# Side-chain choices in an antibody Fv against a DUF86 protein

The target is a DUF86 domain-containing protein from an unclassified Sulfuricurvum: MYDEKNLIYIMTMLECSEKVWIYSGKYKTANDFIWADEQQPLNGVISLFIAIGEESKKIDQNLKQDISTQMDWASVAGIRDKISHDYRGIDEAILWNTIKRELVILKNALVEMVALINPSKEILDAFLDSPYYRHLGYLRQ

The starting Fv is: VH: QVQLVQSGAEVKKPGASVKVSCKAFGYTFTKYYIHWVRQAPGQGLEWVGWINPNNGITNYAQKFQGRVTMTRDTSISTAYMELSRLRSDDTAVYYCARYDPDILGADIWGQGTMVTVSS VL: DIQMTQSPSSVSASVGDRVTIACRASESVYYALNWYQQRPGKAPQLLIYAADDLQSGVPSRFSGSGSGTDFTLTINSLQPEDFATYYCQQNGYYPFTFGGGTKLEIK

Predicted structure:
């Protein structure tokens, strides 16, 4: 039995992930993304990764253990630090791989966690009708 | 040697059920999702769903919800797909595929199982 | 469901030609787009994942590009073994839909 308190952390991470793709999605290369628009999209994405990392720490260990994907949850928790190792720069390759692949793996793990929790339709719809989770319509049953 | 080996061809009448097996070799079965994809004769590919072999959680395309059941037996590294209330338009080759979590793609495919539904 | 539209439905080309196949999603899938090759009578094989990343063992004459809703598969210097049907598949949102396929015939 999984605690439904985990839903708010999971849904927040999912919404942040969708926003990362919204902010980065029109750029073909990491370089184009990093230098676009006075780095406003980059700074937005960094803030979203901070939120993803912080929410991931709150998820119960039994959920983390029970998904099939072997996630490095310490790496998820420190996702911003992995991308920005020092004050002077962004690791372009890590950033772009995180956006294109690792974040999709995380999304799939989080969707699996929602299925494991198996919330009632009423609870799920309450999240999905909220403006704070406006990009998660794909979870609606 | 990484491979998926599927059960043999099946001929069924409308209204029956079919259960296709997919045995994994050469890798840790519980670490990769198994996807099921079908292809009607002369037609394109259609995603049926996936199963997570570690915990048995599934995701089915809505079109198959209520008629498909995906299961697994981890002791013999085998995934199963059962399709019930068969109709003639379920005639297809059914593939299982290993989905690589690092690239998010089906990198190893079974040979396919022809399921023919005829009166 | 996200509809994946491939064009053209078939193409005829000569050995050595450059061929481009298009795939369009009805809604943005960002980078979550794979390309598969299926030779007659065979199971599909993964060519490209994450829109533009080449699967191990796939010849460098294959390339993918695009993001969002518009994607292309390009085959440079077409070879006889490239006779096959090519499918795009989005894997950003359930159900993971395929395009209708593009049959490549060698003249």

The site is mostly helical. VH faces Q65 to Q70, the acidic E112 and the hydrophobic V104, I105 and L116. VL meets a largely nonpolar patch of W21, G25, W96 and I99, the basic K100 and R101, and a group comprising E18, K107 and Y138.

Numbering is sequential along each chain. Binder residues are labelled VH or VL, and unlabelled residues belong to the target. All structures and changes in binding come from computation, not experiment.

## Variant 1

The mutations are P to I at VH position 101 and D to R at VH position 102, in CDR-H3. Both old residues graze I105, and the aspartate also grazes R101.

Computed binding goes up, and both mutations are kept. The new residues touch the same partners just as lightly, with the arginine also brushing Q70, so the contacts do not explain the gain.

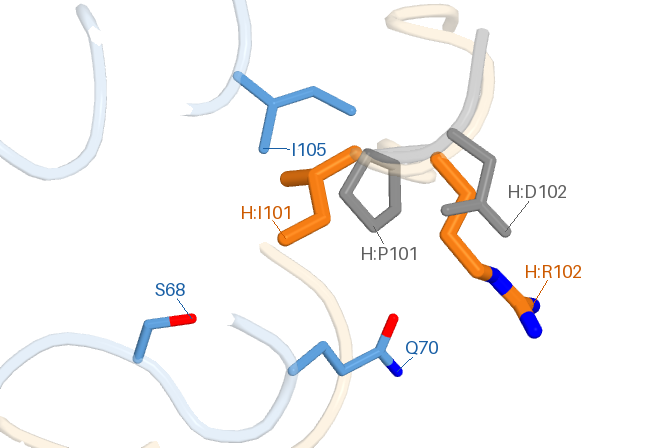
VH P to I at position 101 and D to R at position 102 near Q70 and I105, with old side chains gray, new ones orange and target residues blue. Dashes in these pictures mark polar contacts in a single prediction; the text goes by what most predictions agree on, which may be fewer bonds.

## Variant 2

Y to H at VH position 33 accompanies Y to E at VL position 31. VH Y33 hydrogen-bonds to E112, while VL Y31 bonds to the Y27 backbone and lies against W96, I99 and K100.

The pair is predicted to weaken binding greatly and is dropped. No reliable pose emerges, but a carboxylate plausibly suits the nonpolar patch poorly.

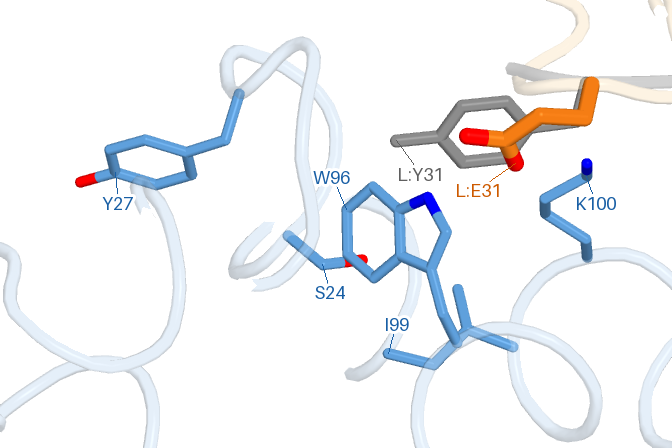
VL Y to E at position 31, laid onto the earlier design's pose, with Y27, W96, I99 and K100.

## Variant 3

This variant combines N to Y at VH position 54 with Y to W at VL position 31. The asparagine has no consistent partner; the tyrosine bonds to the Y27 backbone and contacts W96, I99 and K100.

The modelled interface improves greatly, making this the best design so far. VH Y54 hydrogen-bonds to the Q65 backbone and lies along D66 to T69. VL W31 gives up the Y27 bond but adds G25 to its packing. Broader aromatic coverage probably outweighs the losses, which include the salt bridge from VL D53 to K100, though neither mutation can be credited alone.

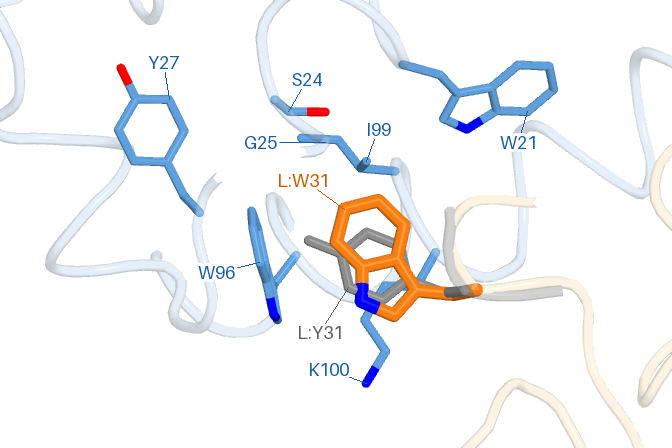
VL Y to W at position 31, with G25, Y27, W96, I99 and K100.

## Variant 4

VH receives Y to N at position 54 and R to G at position 102. The tyrosine spans Q65 to T69, whereas the arginine only brushes Q70, R101 and I105.

Computed binding goes down sharply, and neither mutation is kept. VH G102 makes a backbone hydrogen bond to R101, but VH N54 merely skims D66 to S68. Lost ring packing is a likely cost, and glycine may also loosen CDR-H3.

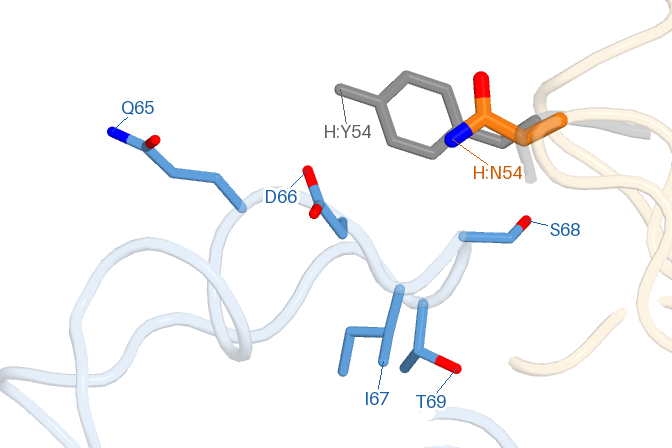
VH Y to N at position 54, beside Q65 to T69.

## Variant 5

In CDR-L3, the mutations are Y to W at VL positions 93 and 94. VL Y93 hydrogen-bonds to E18 and rests against E18, K107 and Y138; VL Y94 grazes N108 and V111.

The variant is predicted to bind far worse and is set aside. Its pose is uncertain, but the bulkier indoles may fit poorly, and the hydroxyl available to E18 is gone.

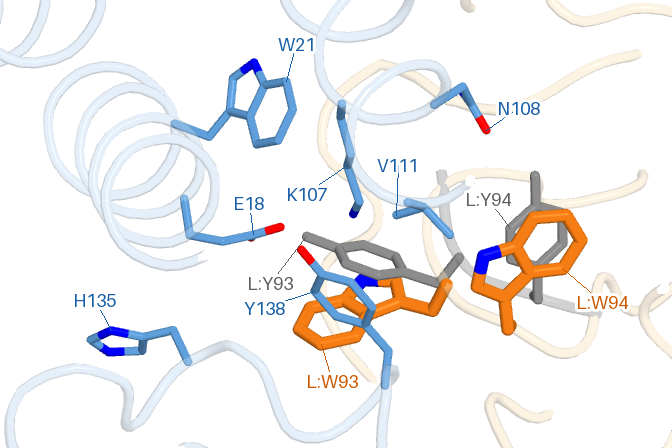
VL Y to W at positions 93 and 94, with E18, K107, N108, V111 and Y138.

## Variant 6

VL takes D to M at position 53 and Y to F at position 93. The aspartate forms a salt bridge with R101, and the tyrosine hydrogen-bonds to E18.

Together they are predicted to diminish binding severely, so both are discarded. No dependable pose is found. Each mutation removes a polar partner of a charged target residue, and either could be responsible.

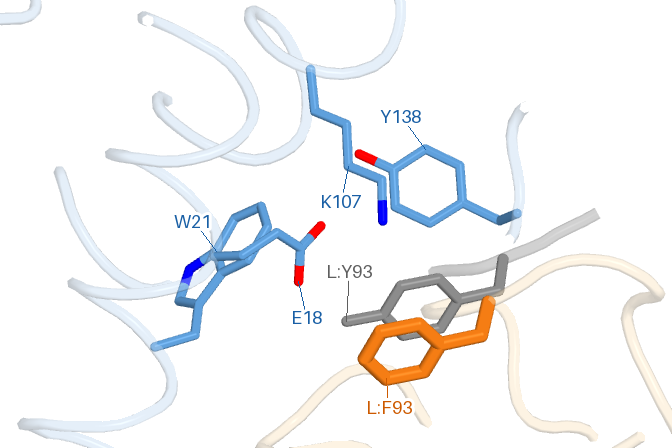
VL Y to F at position 93, with E18, K107 and Y138.

## Variant 7

Y to L at VH position 54 is paired with W to Y at VL position 31. VH Y54 lines Q65 to T69, and VL W31 covers G25, W96, I99 and K100.

The modelled interface deteriorates markedly, and the pair is rejected. The leucine contacts only S68. VL Y31 regains the Y27 bond, and VL D53 its bridge to K100, but packing with G25 and I99 disappears. The restored polar contacts apparently cannot offset the reduced coverage.

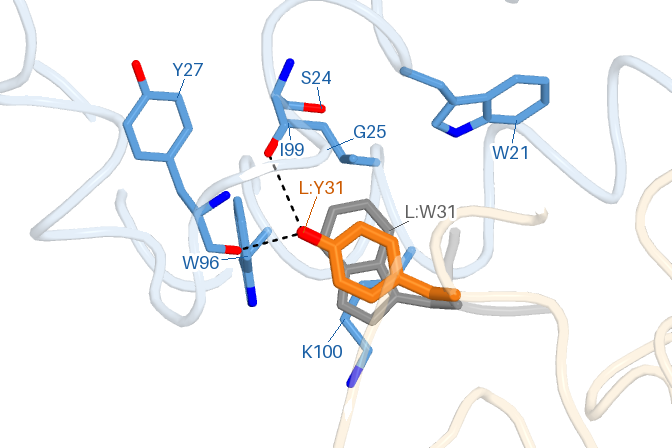
VL W to Y at position 31, with G25, Y27, W96, I99 and K100.

## Variant 8

The VH mutations are I to V at position 57 and L to Y at position 104. The isoleucine sits against E112 and L116, the leucine against V104 and I105.

This combination is predicted to boost binding and becomes the best design so far. Both new residues keep those partners, and VH Y104 adds packing and a hydrogen bond with N108. Elsewhere, VH Y33 gains packing with E112 and VL Y49 eases away from R101. Reaching N108 is a plausible reason for the gain, although the valine may contribute.

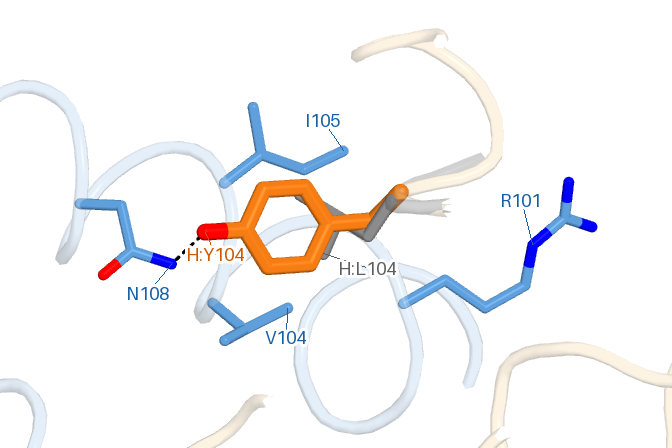
VH L to Y at position 104, with V104, I105 and N108.

## Variant 9

Here VL carries W to M at position 31 and Y to H at position 94. The tryptophan now touches W21 as well as G25, W96, I99 and K100; the tyrosine skims N108 and V111.

Computed binding goes down steeply, and the variant is dropped. Its contacts cannot be assigned reliably, but flexible methionine may be a poor substitute for a broad, rigid ring.

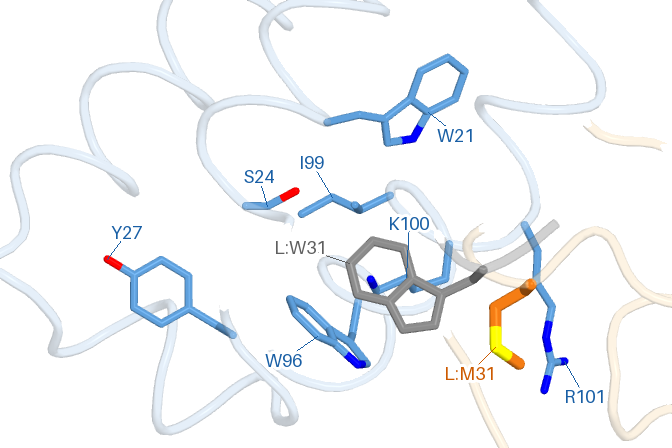
VL W to M at position 31, with W21, W96, I99 and K100.

## Variant 10

Y to L at VH position 104 comes with Y to W at VL position 93. The old tyrosines hydrogen-bond to N108 and E18, respectively.

The result is predicted to bind much worse, so both tyrosines stay. VH L104 retains only V104, while VL W93 lies against E18 and Y138 without a hydrogen bond. This suggests that packing alone is insufficient at one or both positions.

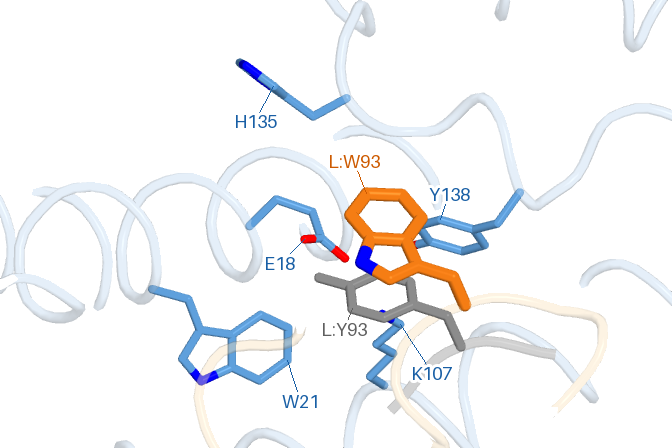
VL Y to W at position 93, with E18, K107 and Y138.

## Variant 11

The VL mutations are Y to I at position 30 and Y to R at framework position 49. VL Y30 rests on W21 and G25, and VL Y49 just reaches R101.

The modelled interface deteriorates severely, and neither is retained. Without a trustworthy pose, lost aromatic packing and repulsion between the new arginine and R101 are only possibilities.

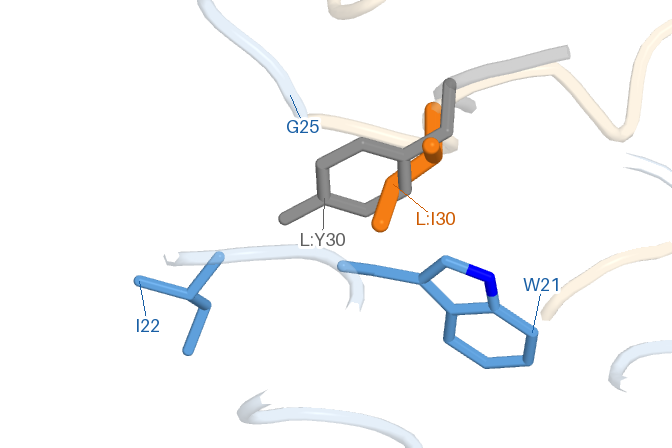
VL Y to I at position 30, with W21, I22 and G25.

## Variant 12

CDR-L2 receives A to E at VL position 50 and D to Y at VL position 53. The alanine lightly touches K100 and R101; the aspartate forms a salt bridge with R101.

These mutations are predicted to weaken binding greatly and are discarded. The pose is unresolved. Glutamate might seem to suit the basic pair, but it may be too large here, and tyrosine cannot replace the salt bridge.

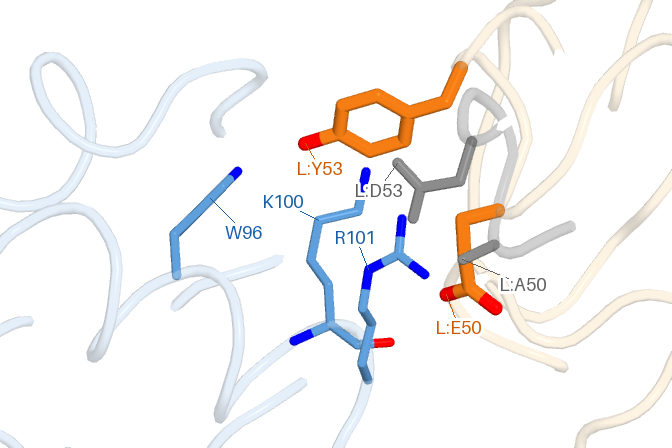
VL A to E at position 50 and D to Y at position 53, with W96, K100 and R101.

## Variant 13

N to S at VH position 52 joins G to R at VL position 92. The asparagine hydrogen-bonds to E112 and the I67 backbone, and the glycine backbone bonds to K107.

Computed binding goes down substantially, leaving the best design so far unchanged. VH S52 bonds to S68 and E112, while VH W50 and VH V57 lose their packing with E112. VL R92 keeps the backbone bond, touches W21 and forms a salt bridge with E18, but sits near the positive K107. Repulsion there, or looser packing around E112, may outweigh the new bridge.

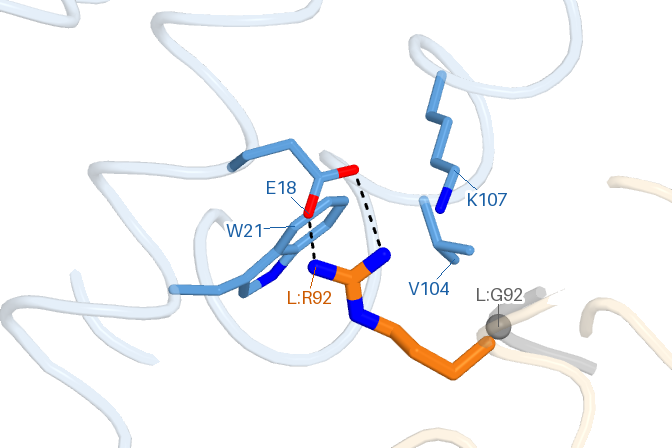
VL G to R at position 92, with E18, W21 and K107.

## Variant 14

This variant has N to Y at VH position 52 and W to F at VL position 31. VH N52 links I67 and E112, and VL W31 covers the nonpolar patch.

It is predicted to bind far worse and is not kept. No pose is convincing. Tyrosine may crowd the hydrogen bonds around E112, while phenylalanine offers less surface than tryptophan.

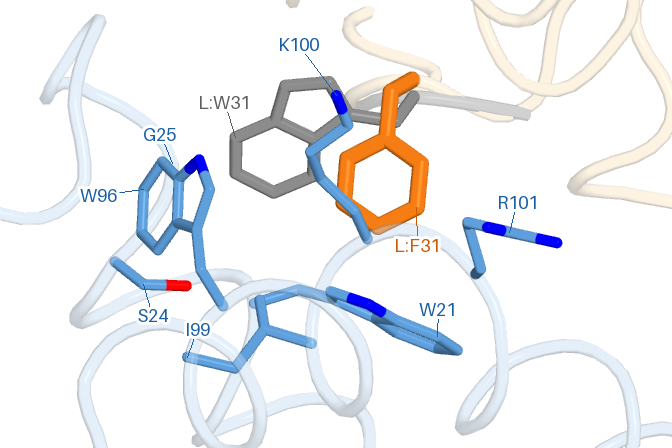
VL W to F at position 31, laid onto the earlier design's pose, with W21, G25, W96, I99 and K100.

## Variant 15

In CDR-L1, W to F at VL position 31 accompanies A to G at VL position 32. The tryptophan spans the nonpolar patch, and the alanine grazes V104.

The pair is predicted to diminish binding sharply and is dropped. VL F31 holds W96, I99 and K100 but misses W21 and G25, and VL G32 has no stable contact. The smaller ring and a more flexible loop could both contribute.

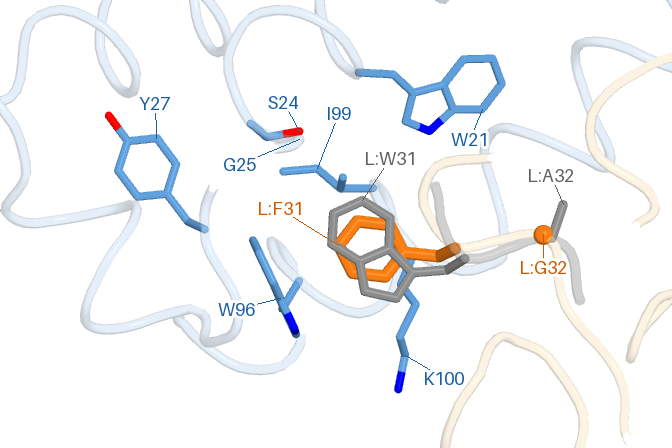
VL W to F at position 31 and A to G at position 32, with W21, G25, W96, I99 and K100.

## Variant 16

VL takes Y to D at position 93 and F to V at position 96. The tyrosine bonds to E18 and lies against Y138; the phenylalanine brushes N108.

The modelled interface deteriorates greatly, and both mutations are rejected. The pose is uncertain, but aspartate would probably repel E18, and valine may support the loop less well.

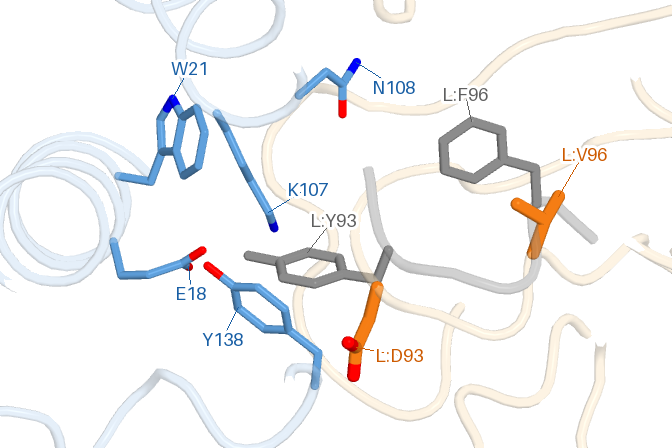
VL Y to D at position 93 and F to V at position 96, with E18, N108 and Y138.

## Variant 17

Y to K at VH position 54 is combined with W to F at VL position 31. The old rings cover Q65 to T69 and the nonpolar patch, respectively.

Computed binding goes down, and neither is kept. VH K54 bonds to the Q65 and I67 backbones but packs only against T69, while VL F31 contacts just W96 and K100. The decline is milder than in the other variants with VL F31, perhaps because lysine preserves part of the tyrosine's role.

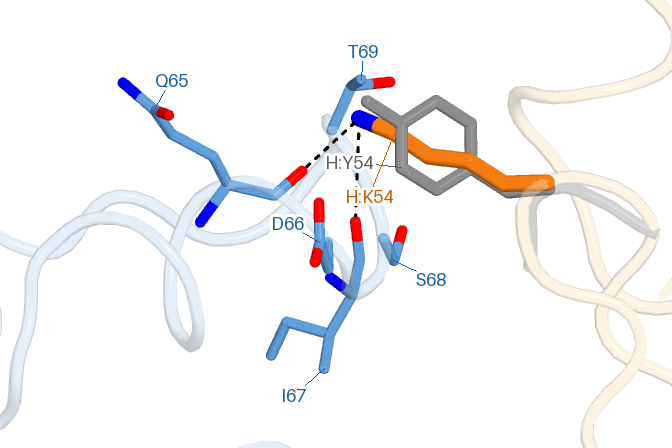
VH Y to K at position 54, beside Q65 to T69.

## What the target wants from a binder

The best design overall is variant 8: VH: QVQLVQSGAEVKKPGASVKVSCKAFGYTFTKYYIHWVRQAPGQGLEWVGWINPYNGVTNYAQKFQGRVTMTRDTSISTAYMELSRLRSDDTAVYYCARYDIRIYGADIWGQGTMVTVSS VL: DIQMTQSPSSVSASVGDRVTIACRASESVYWALNWYQQRPGKAPQLLIYAADDLQSGVPSRFSGSGSGTDFTLTINSLQPEDFATYYCQQNGYYPFTFGGGTKLEIK

It carries VH Y54, V57, I101, R102 and Y104 together with VL W31, and is predicted to bind far better than the start.

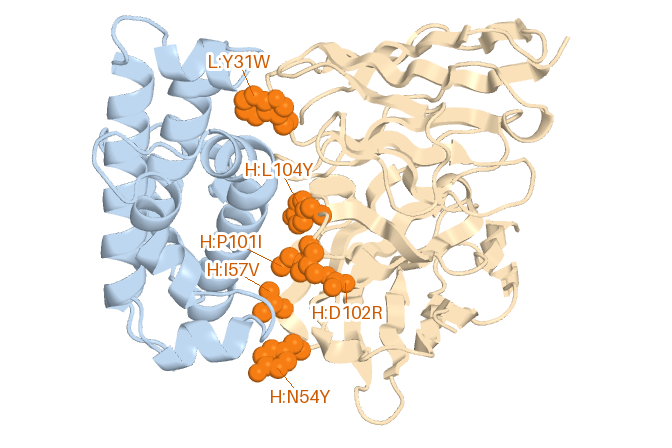
The final complex, with the target pale blue, the binder pale orange and side chains that differ from the start as orange spheres.

Because the mutations come in pairs, preferences at single positions are inferences. The predictions favor broad aromatic coverage of the nonpolar patch, with tryptophan at VL position 31 beside VL Y30. They favor tyrosine where a ring can both pack and hydrogen-bond: VH position 54 along Q65 to T69, VH position 104 at N108, and VL position 93 at E18.

They also favor keeping the partners of the target's charges: VH Y33, N52 and N55 around E112, the acidic VL D52 and D53 opposite K100 and R101, and the small VL G92 by K107. Changes to avoid, on these predictions, are shrinking the interface rings, replacing VL Y93 even with another aromatic, adding bulk at VH position 52, and placing like charges together.